Q: How does the starting minibinder sit on its target, an AMP-binding protein from Escherichia coli, or possibly one domain of it?

Target: MQHEYALDAQDVVLQKTPCSFDVSVWEFFWPLMVGARLVMAPPEAHRDPQQLQQLIAQHRITTMHFVPSMLAAFVAALDDDAAVANCAALRQVFCSGEALSCELASRYQALVTAPLHN

Starting design: MRRNEIVIPKENRAYVRFLEPIAKKYNVRAEVEAEDPDDIVLAFRLRDGSSDEDLKDAGMEFMRLIARGMLAEALEKLQ

The predicted pose of the binder on its target:
């Protein structure tokens, strides 16, 4: 049975949450368990959607995670064709930690083809 | 598993010195594959006599060192 997360060795995972007491050890190490590439974001990148777009394009990021409030900021920054194109490598996005509104999910899906997992 | 590849930001450059000791401990190879102004690309790779589990253990130990260092740094800011 394939894993529901669908993470495998071809994935490139962005770790953007500051490594603090709140970071789950499993989220930090899981890419290494399956042989995926782990890309650590520089400090505070999680607060800068333009920097996230550049990291996604530069490293061809396939997988990343957001809390809904940060997802909203990320989606709002997809405001032209170049911004959307920078995210073309995304294959899946995880969202957790807060309730994800249908409106935010619809806005995401209008701009990004990668499935949003809640 | 092809290799354990980790990209770290330049702010974590100080951890590069731990690649060789960890590679020796787990009998794997370690490389700095690329370095540019913002990022450093690191990899652990198989050697004769090592296994995928050795690669996983090496990568996990490296990331534990970074996580411990970042936690210590965060705790200093609370003082």
């Amino acid at each position: 049975m394939q894993h529901e997360y669908a993470l495998d060795a071809q994935d490139v995972v962005l770790q953007k949450t500051p490594c603090s007491f709140d970071v789950s050890v499993w989220e930090f190490f899981w890419p290494l368990m399956v042989g995926a590439r782990l890309v650590m974001a520089p400090p505070e990148a999680h607060r800068d959607p333009q920097q996230l777009q550049q990291l996604i394009a530069q490293h061809r990021i396939t997988t990343m995670h957001f809390v809904p409030s940060m997802l909203a900021a990320f989606v709002a920054a997809l405001d032209d064709d170049a911004a959307v194109a920078n995210c073309a490598a995304l294959r899946q996005v995880f969202c957790s930690g807060e309730a994800l509104s249908c409106e935010l999910a619809s806005r995401y899906q209008a701009l990004v083809t990668a499935p949003l997992h809640n | 598993m092809r290799r354990n590849e980790i990209v770290i930001p330049k702010e974590n450059r100080a951890y590069v010195r731990f690649l060789e000791p960890i590679a020796k401990k787990y009998n794997v190879r370690a490389e700095v594959e690329a370095e540019d102004p913002d990022d450093i690309v690191l990899a652990f790779r198989l050697r004769d006599g090592s296994s995928d589990e050795d690669l996983k253990d090496a990568g996990m130990e490296f990331m534990r060192l970074i996580a411990r260092g970042m936690l210590a740094e965060a705790l200093e800011k609370l003082q």

A: The binder's first strand pairs with a target strand, with Glu5 and Val7 making backbone hydrogen bonds to target Leu38 and Met40. Its second helix covers a hydrophobic patch around target Phe28, Phe29 and Met33, and its third strand reaches target Gln58 and His59. All structures and binding changes here are computed predictions, with no experimental observation behind them.

Q: Each trial edits the incumbent, the best binder so far. What does Glu11→Ile + Arg64→Ile do?

A: It ranks lower than the start. In a binder loop, Glu11 rests against target Pro43, which isoleucine only grazes. On the second helix, Ile64 gives up arginine's packing on target Phe29 and just brushes Phe28. The whole binder also shifts, so neither edit can be blamed alone.

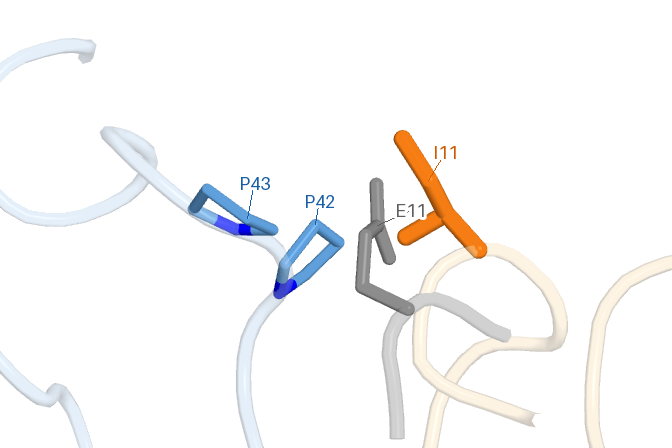
Glu11→Ile near target Pro42 and Pro43, with the old side chain gray, the new one orange and target residues blue. Dashes in these pictures mark polar contacts in a single prediction; the discussion ignores those that don't recur across predictions.

Q: What about Asp39→Phe?

A: It comes out ahead in the prediction and becomes the incumbent. On the third strand, aspartate hydrogen-bonds to target Gln58 and His59, whereas phenylalanine lies against target Pro42, Leu55 and His59. Covering that largely nonpolar surface is probably worth more than the polar bonds it replaces.

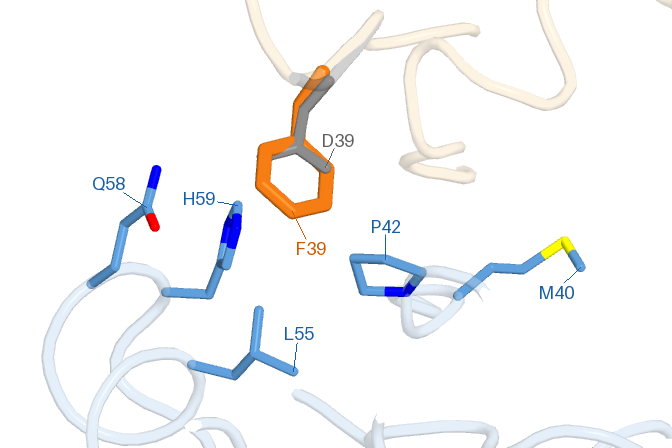
Asp39→Phe among target Pro42, Leu55, Gln58 and His59.

Q: How does Pro9→Ala + Glu11→Asp fare?

A: The calculation disfavors it. Binder Pro9, on the first strand, sits against target Met40 and Pro42, while alanine hardly reaches Pro42. Asp11 loses the contact with target Pro43, and binder Asn4 loses a hydrogen bond to the backbone of target Leu32. Both new side chains may simply be too small.

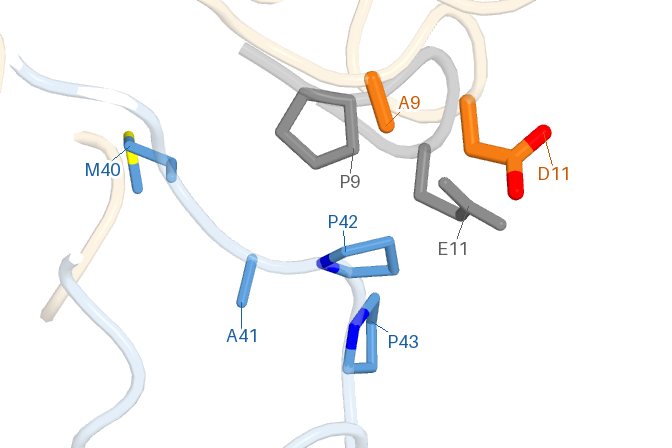
Pro9→Ala + Glu11→Asp beside target Met40, Ala41, Pro42 and Pro43.

Q: And Met63→Trp, on the second helix?

A: That scores below the incumbent. Tryptophan meets the same target residues as methionine, Phe28, Leu38 and Met40, but binder Asn4 and Ile6 come away from target Leu32, and Asn4 bonds to target Gly35 instead. The bulky ring seems to fit at the expense of the neighboring strand.

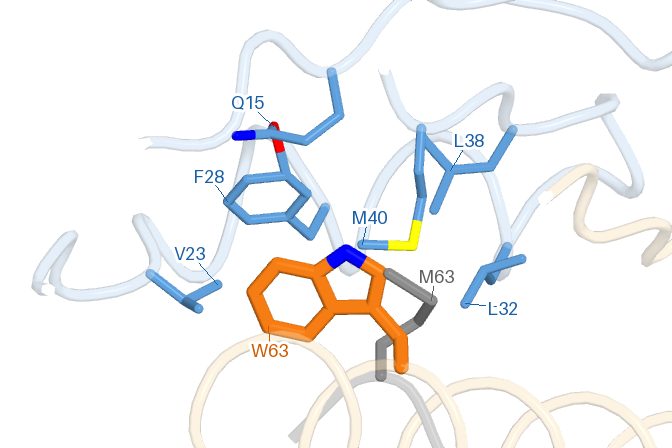
Met63→Trp with target Phe28, Leu32, Leu38 and Met40.

Q: What happens with Met1→Trp + Glu5→Gln?

A: This trial ranks lower. The terminal methionine lies on target Val34 and Gly35, whereas tryptophan only skims target Ala9. Gln5 keeps the strand pairing but trades a salt bridge with target Arg37 for a hydrogen bond, and binder Arg3 moves near that same positive residue. Lost packing and poorer charge balance could both contribute.

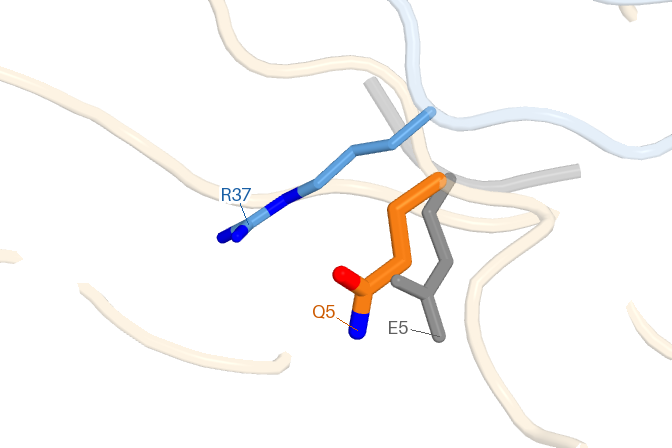
Glu5→Gln beside target Arg37.

Q: What does Pro9→Met give?

A: It is inferior by the score. Methionine keeps contact with target Pro42 but loses Met40. Nearby, binder Glu11 leaves target Pro43 and binder Phe39 leaves target Pro42. Since alanine also loses contact here, proline's compact, rigid shape may matter more than side-chain length.

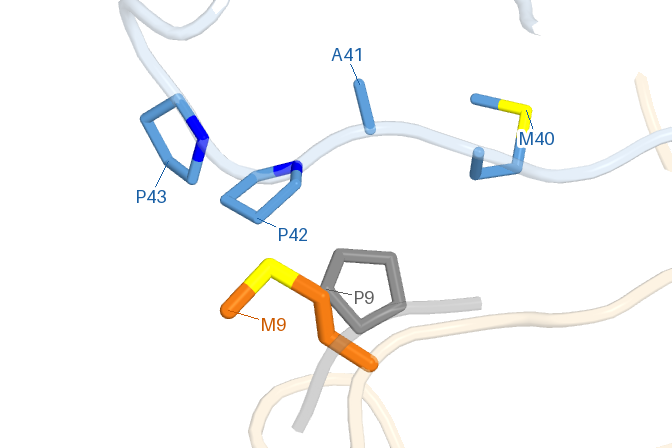
Pro9→Met near target Met40, Ala41, Pro42 and Pro43.

Q: How about Asn4→Phe + Lys56→Arg?

A: It scores about level with the incumbent, which stays. On the first strand, Phe4 covers target Leu32 and Gly35 but cannot make asparagine's hydrogen bond to the Leu32 backbone. On the helix, Arg56 leans on target Met33 as lysine does. The added packing may roughly offset the lost bond.

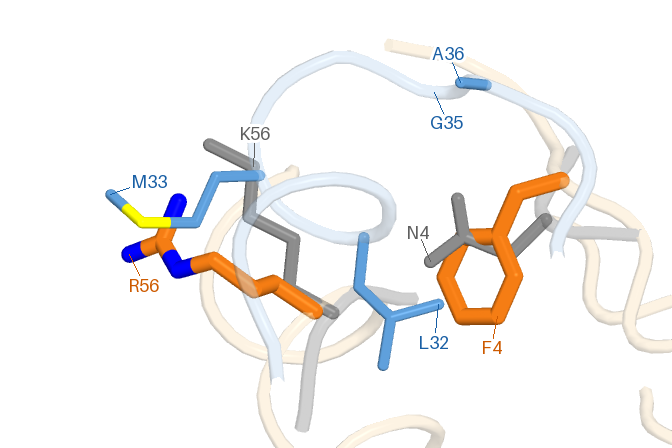
Asn4→Phe + Lys56→Arg with target Leu32, Met33, Gly35 and Ala36.

Q: And Met1→Ala?

A: The ranking is essentially unchanged, and the edit is not kept. Alanine has no lasting contact to replace methionine's with target Val34 and Gly35, and binder Asn4 loses its hydrogen bond to target Leu32. These contacts appear to contribute little.

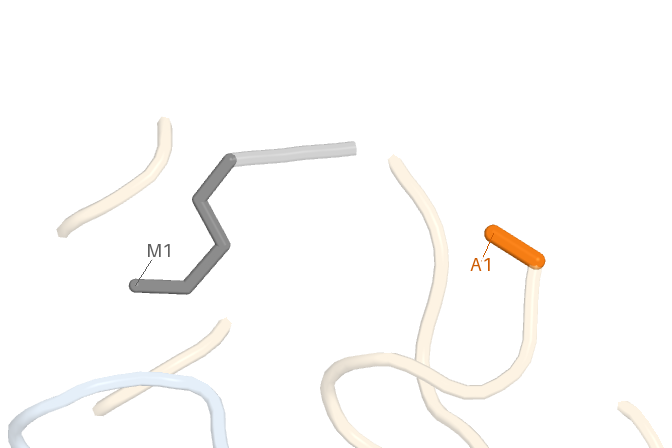
Met1→Ala, with the old binder laid onto the new pose and no target residue near enough to draw.

Q: Where does Glu5→Gln + Glu11→Gln land?

A: It roughly ties, so the incumbent remains. Gln5 loses the salt bridge but still lies along target Arg37 and keeps its backbone bond to target Leu38. Gln11 touches target Pro43 as glutamate does. In this pair, preserving shape seems enough without the charges.

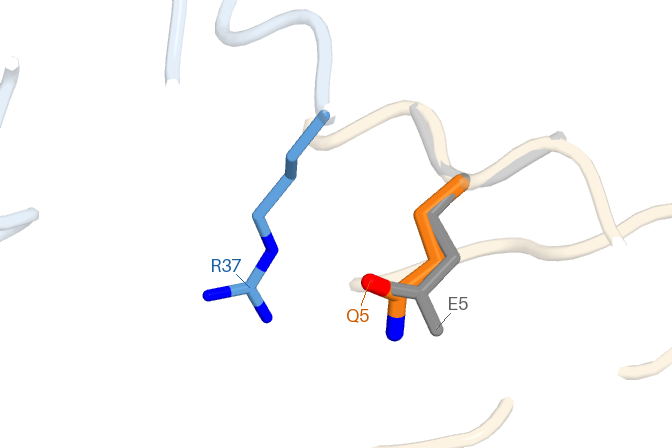
Glu5→Gln next to target Arg37.

Q: What does Phe39→Leu do?

A: It ranks far lower. Of the ring's three target partners, Pro42, Leu55 and His59, leucine keeps only His59. A new hydrogen bond from binder Asp36 to target Gln58 does not make up the difference. Hydrophobicity alone looks insufficient here, and the site probably needs the reach and flat face of a ring.

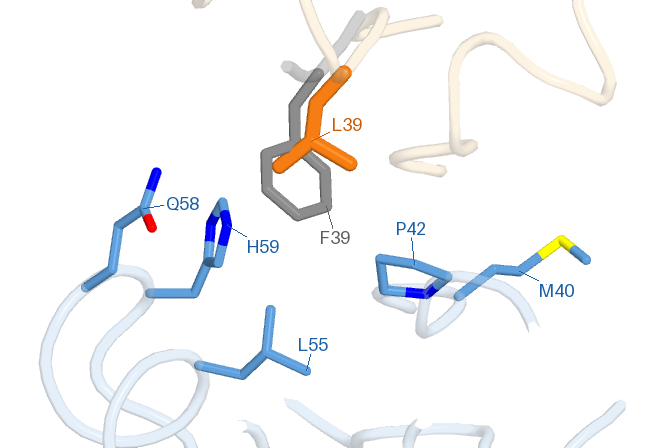
Phe39→Leu among target Pro42, Leu55, Gln58 and His59.

Q: How does Glu5→Asp + Met63→Val compare?

A: It scores above the incumbent, and both edits are carried forward with Phe39. Asp5 keeps the salt bridge and backbone bond while also packing against target Arg37. Val63 retains target Phe28, Leu38 and Met40 and adds Leu32, and binder Pro9 gains target Ala41. Shorter side chains may let the surfaces settle closer, though the trial cannot divide the credit.

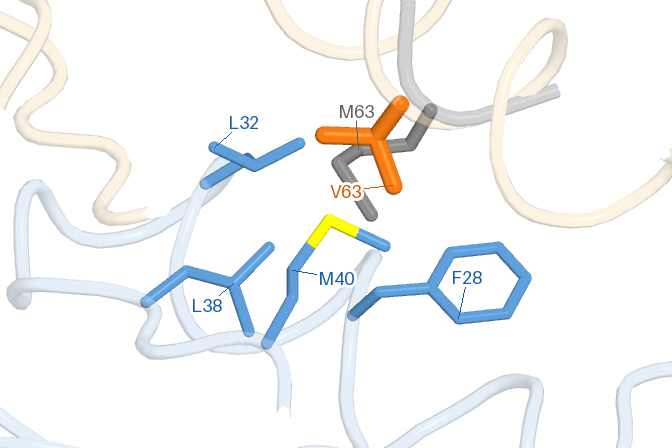
Met63→Val with target Phe28, Leu32, Leu38 and Met40.

Q: What about Asn4→Gln?

A: The calculation favors it, making it the new incumbent. By this stage Asn4 only rests on target Leu32. Glutamine, one carbon longer, keeps that contact, adds target Gly35 and hydrogen-bonds to the backbone of target Ala36. The extra reach plausibly secures this end of the strand. Elsewhere, binder Val63 gains target Phe29 while binder Ile6 leaves target Leu32.

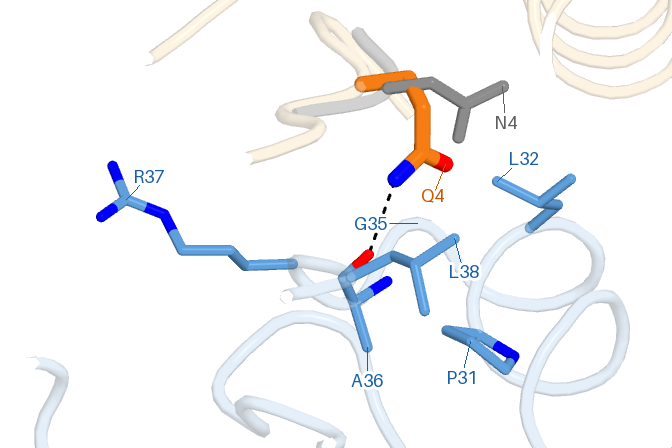
Asn4→Gln near target Leu32, Gly35 and Ala36.

Q: And Arg64→Leu + Ile66→Met?

A: The pair comes out behind in the prediction. Both helix positions keep their partners, target Phe29 for position 64 and target Met40 for position 66. The losses are indirect: binder Val63 parts from target Phe29 and Leu38, and binder Pro9 from target Ala41. The new shapes may seat the helix less snugly.

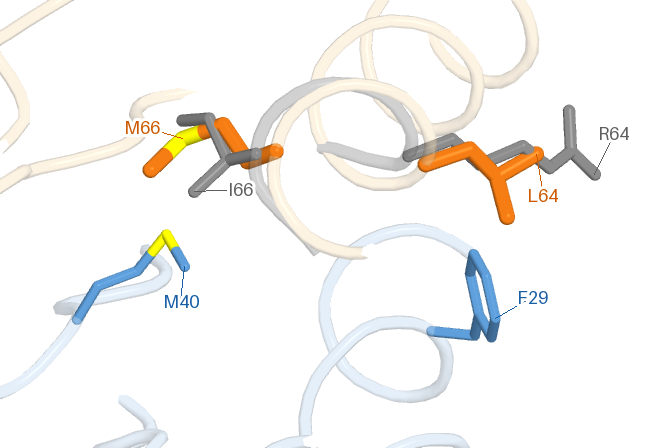
Arg64→Leu + Ile66→Met beside target Phe29 and Met40.

Q: What happens with Asp5→Leu?

A: It scores below the incumbent. Leucine preserves the backbone bond and the packing against target Arg37, but cannot form the salt bridge. Neutral glutamine is tolerated in one earlier pair, so the likely problem is offering arginine a wholly nonpolar neighbor, beyond just losing the charge.

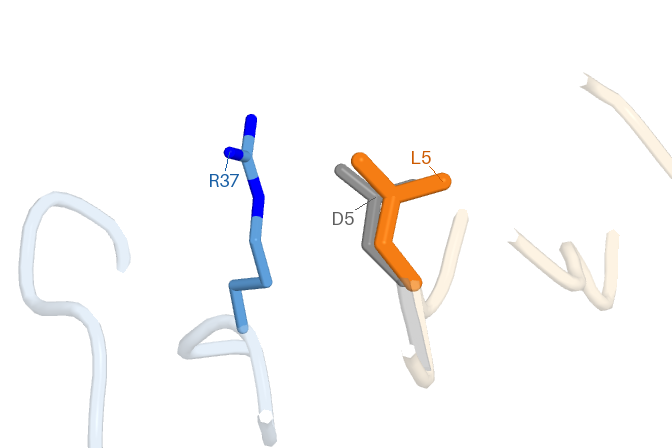
Asp5→Leu beside target Arg37.

Q: How does Lys56→Gly + Gly59→Lys do?

A: It is strongly disfavored by the calculation. Gly56 has no side chain to lay on target Met33. Lys59 presses on target Leu32 and bonds to its backbone, where glycine makes only faint contact, and binder Gln4 loses its hold on target Leu32 and Ala36. Lysine may crowd out Gln4, and the new glycine may loosen the helix, but the effects are not separated.

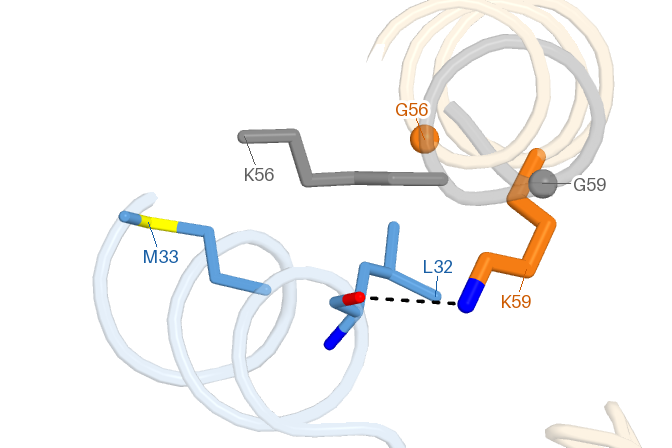
Lys56→Gly + Gly59→Lys with target Leu32 and Met33.

Q: What about Phe39→Tyr?

A: Tyrosine ranks lower. It stays against target Gln58 and His59 but loses Pro42 and Leu55, and binder Lys56 slips off target Met33. The added hydroxyl presumably keeps the ring out of the nonpolar part of the site, the same part that leucine misses.

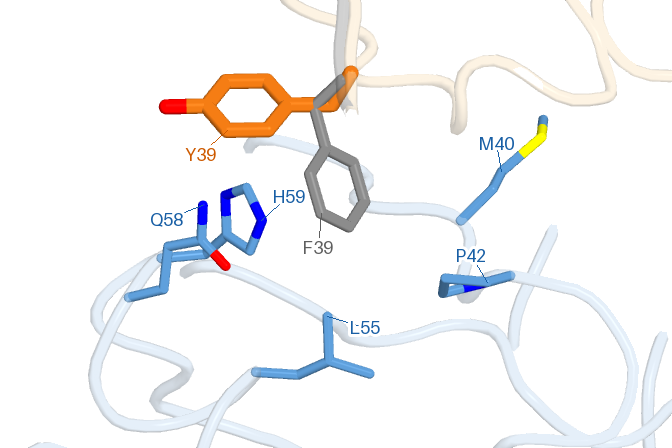
Phe39→Tyr among target Pro42, Leu55, Gln58 and His59.

Q: And Ile6→Gln, on the first strand?

A: That falls far behind in the prediction. Both residues only brush target Leu38 and Met40, with glutamine also grazing Leu32, so direct contacts do not explain the drop. Binder Gln4 switches its hydrogen bond from target Ala36 to Leu32, and binder Arg3 nears target Arg37. Isoleucine may support the strand's shape in a way a polar residue cannot.

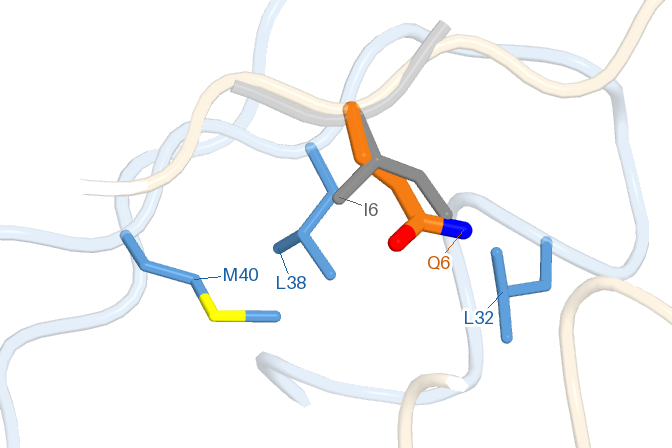
Ile6→Gln near target Leu32, Leu38 and Met40.

Q: What does Val7→Met give?

A: It scores far below the incumbent. Methionine keeps both backbone bonds and the packing on target Arg37 and Val39, and even extends to target His59. However, binder Phe39 loses target Gln58 and binder Arg64 loses target Phe29. The longer chain may intrude on the aromatic site, and it lacks the branching near the backbone that suits valine to a strand.

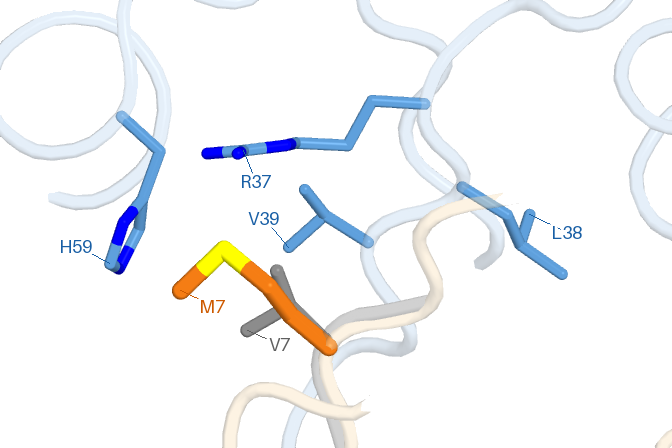
Val7→Met with target Arg37, Leu38, Val39 and His59.

Q: How about Asp5→Asn + Gly59→Val?

A: It is far inferior by the score. Asn5 keeps the backbone bond but loses both salt bridge and packing with target Arg37. Val59 makes fuller contact with target Leu32 than glycine does, while binder Val63 loses that residue and binder Ala67 loses target Phe28. A side chain at 59 may prop the helix away, although either edit could be responsible.

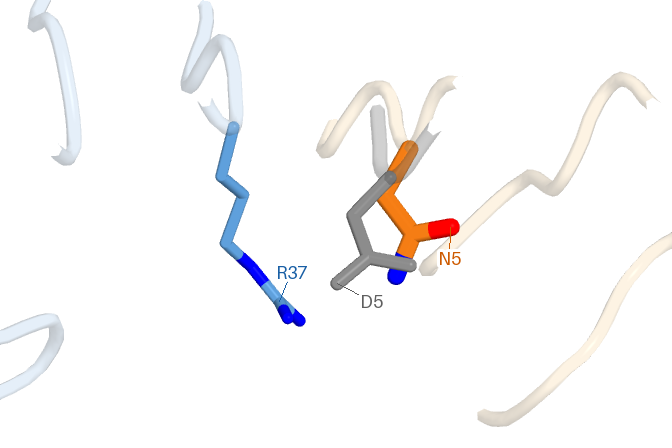
Asp5→Asn beside target Arg37.

Q: Which design is best overall?

A: The one carrying Asn4→Gln + Glu5→Asp + Asp39→Phe + Met63→Val. It ranks far higher than the start, and its interface is predicted with confidence.

Final design: MRRQDIVIPKENRAYVRFLEPIAKKYNVRAEVEAEDPDFIVLAFRLRDGSSDEDLKDAGMEFVRLIARGMLAEALEKLQ

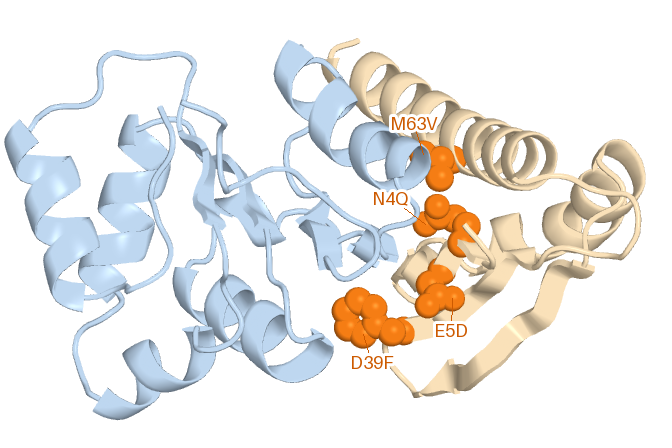
The final complex, with the target pale blue, the binder pale orange and side chains that differ from the start as orange spheres.

Q: So what does this target want from a binder?

A: The predictions favor a strand paired with target Leu38 and Met40. Along it, they prefer Gln4 reaching the backbone of target Ala36, a polar and preferably acidic residue at 5 beside target Arg37, branched hydrophobic residues at 6 and 7, and proline at 9. At binder position 39 they favor phenylalanine, spanning target Pro42, Leu55 and His59. On the helix, compact Val63 sits amid the patch of target Phe28, Phe29 and Leu32, supported by binder Met60, Arg64 and Ala67.

The calculation disfavors tryptophan at 63, methionine at 7 or 9, a polar residue at 6, a nonpolar one at 5, and smaller or more polar replacements for Phe39. Glycine looks safest at 59, though that evidence comes only from paired edits. Throughout, a larger side chain can gain a contact of its own while costing its neighbors theirs.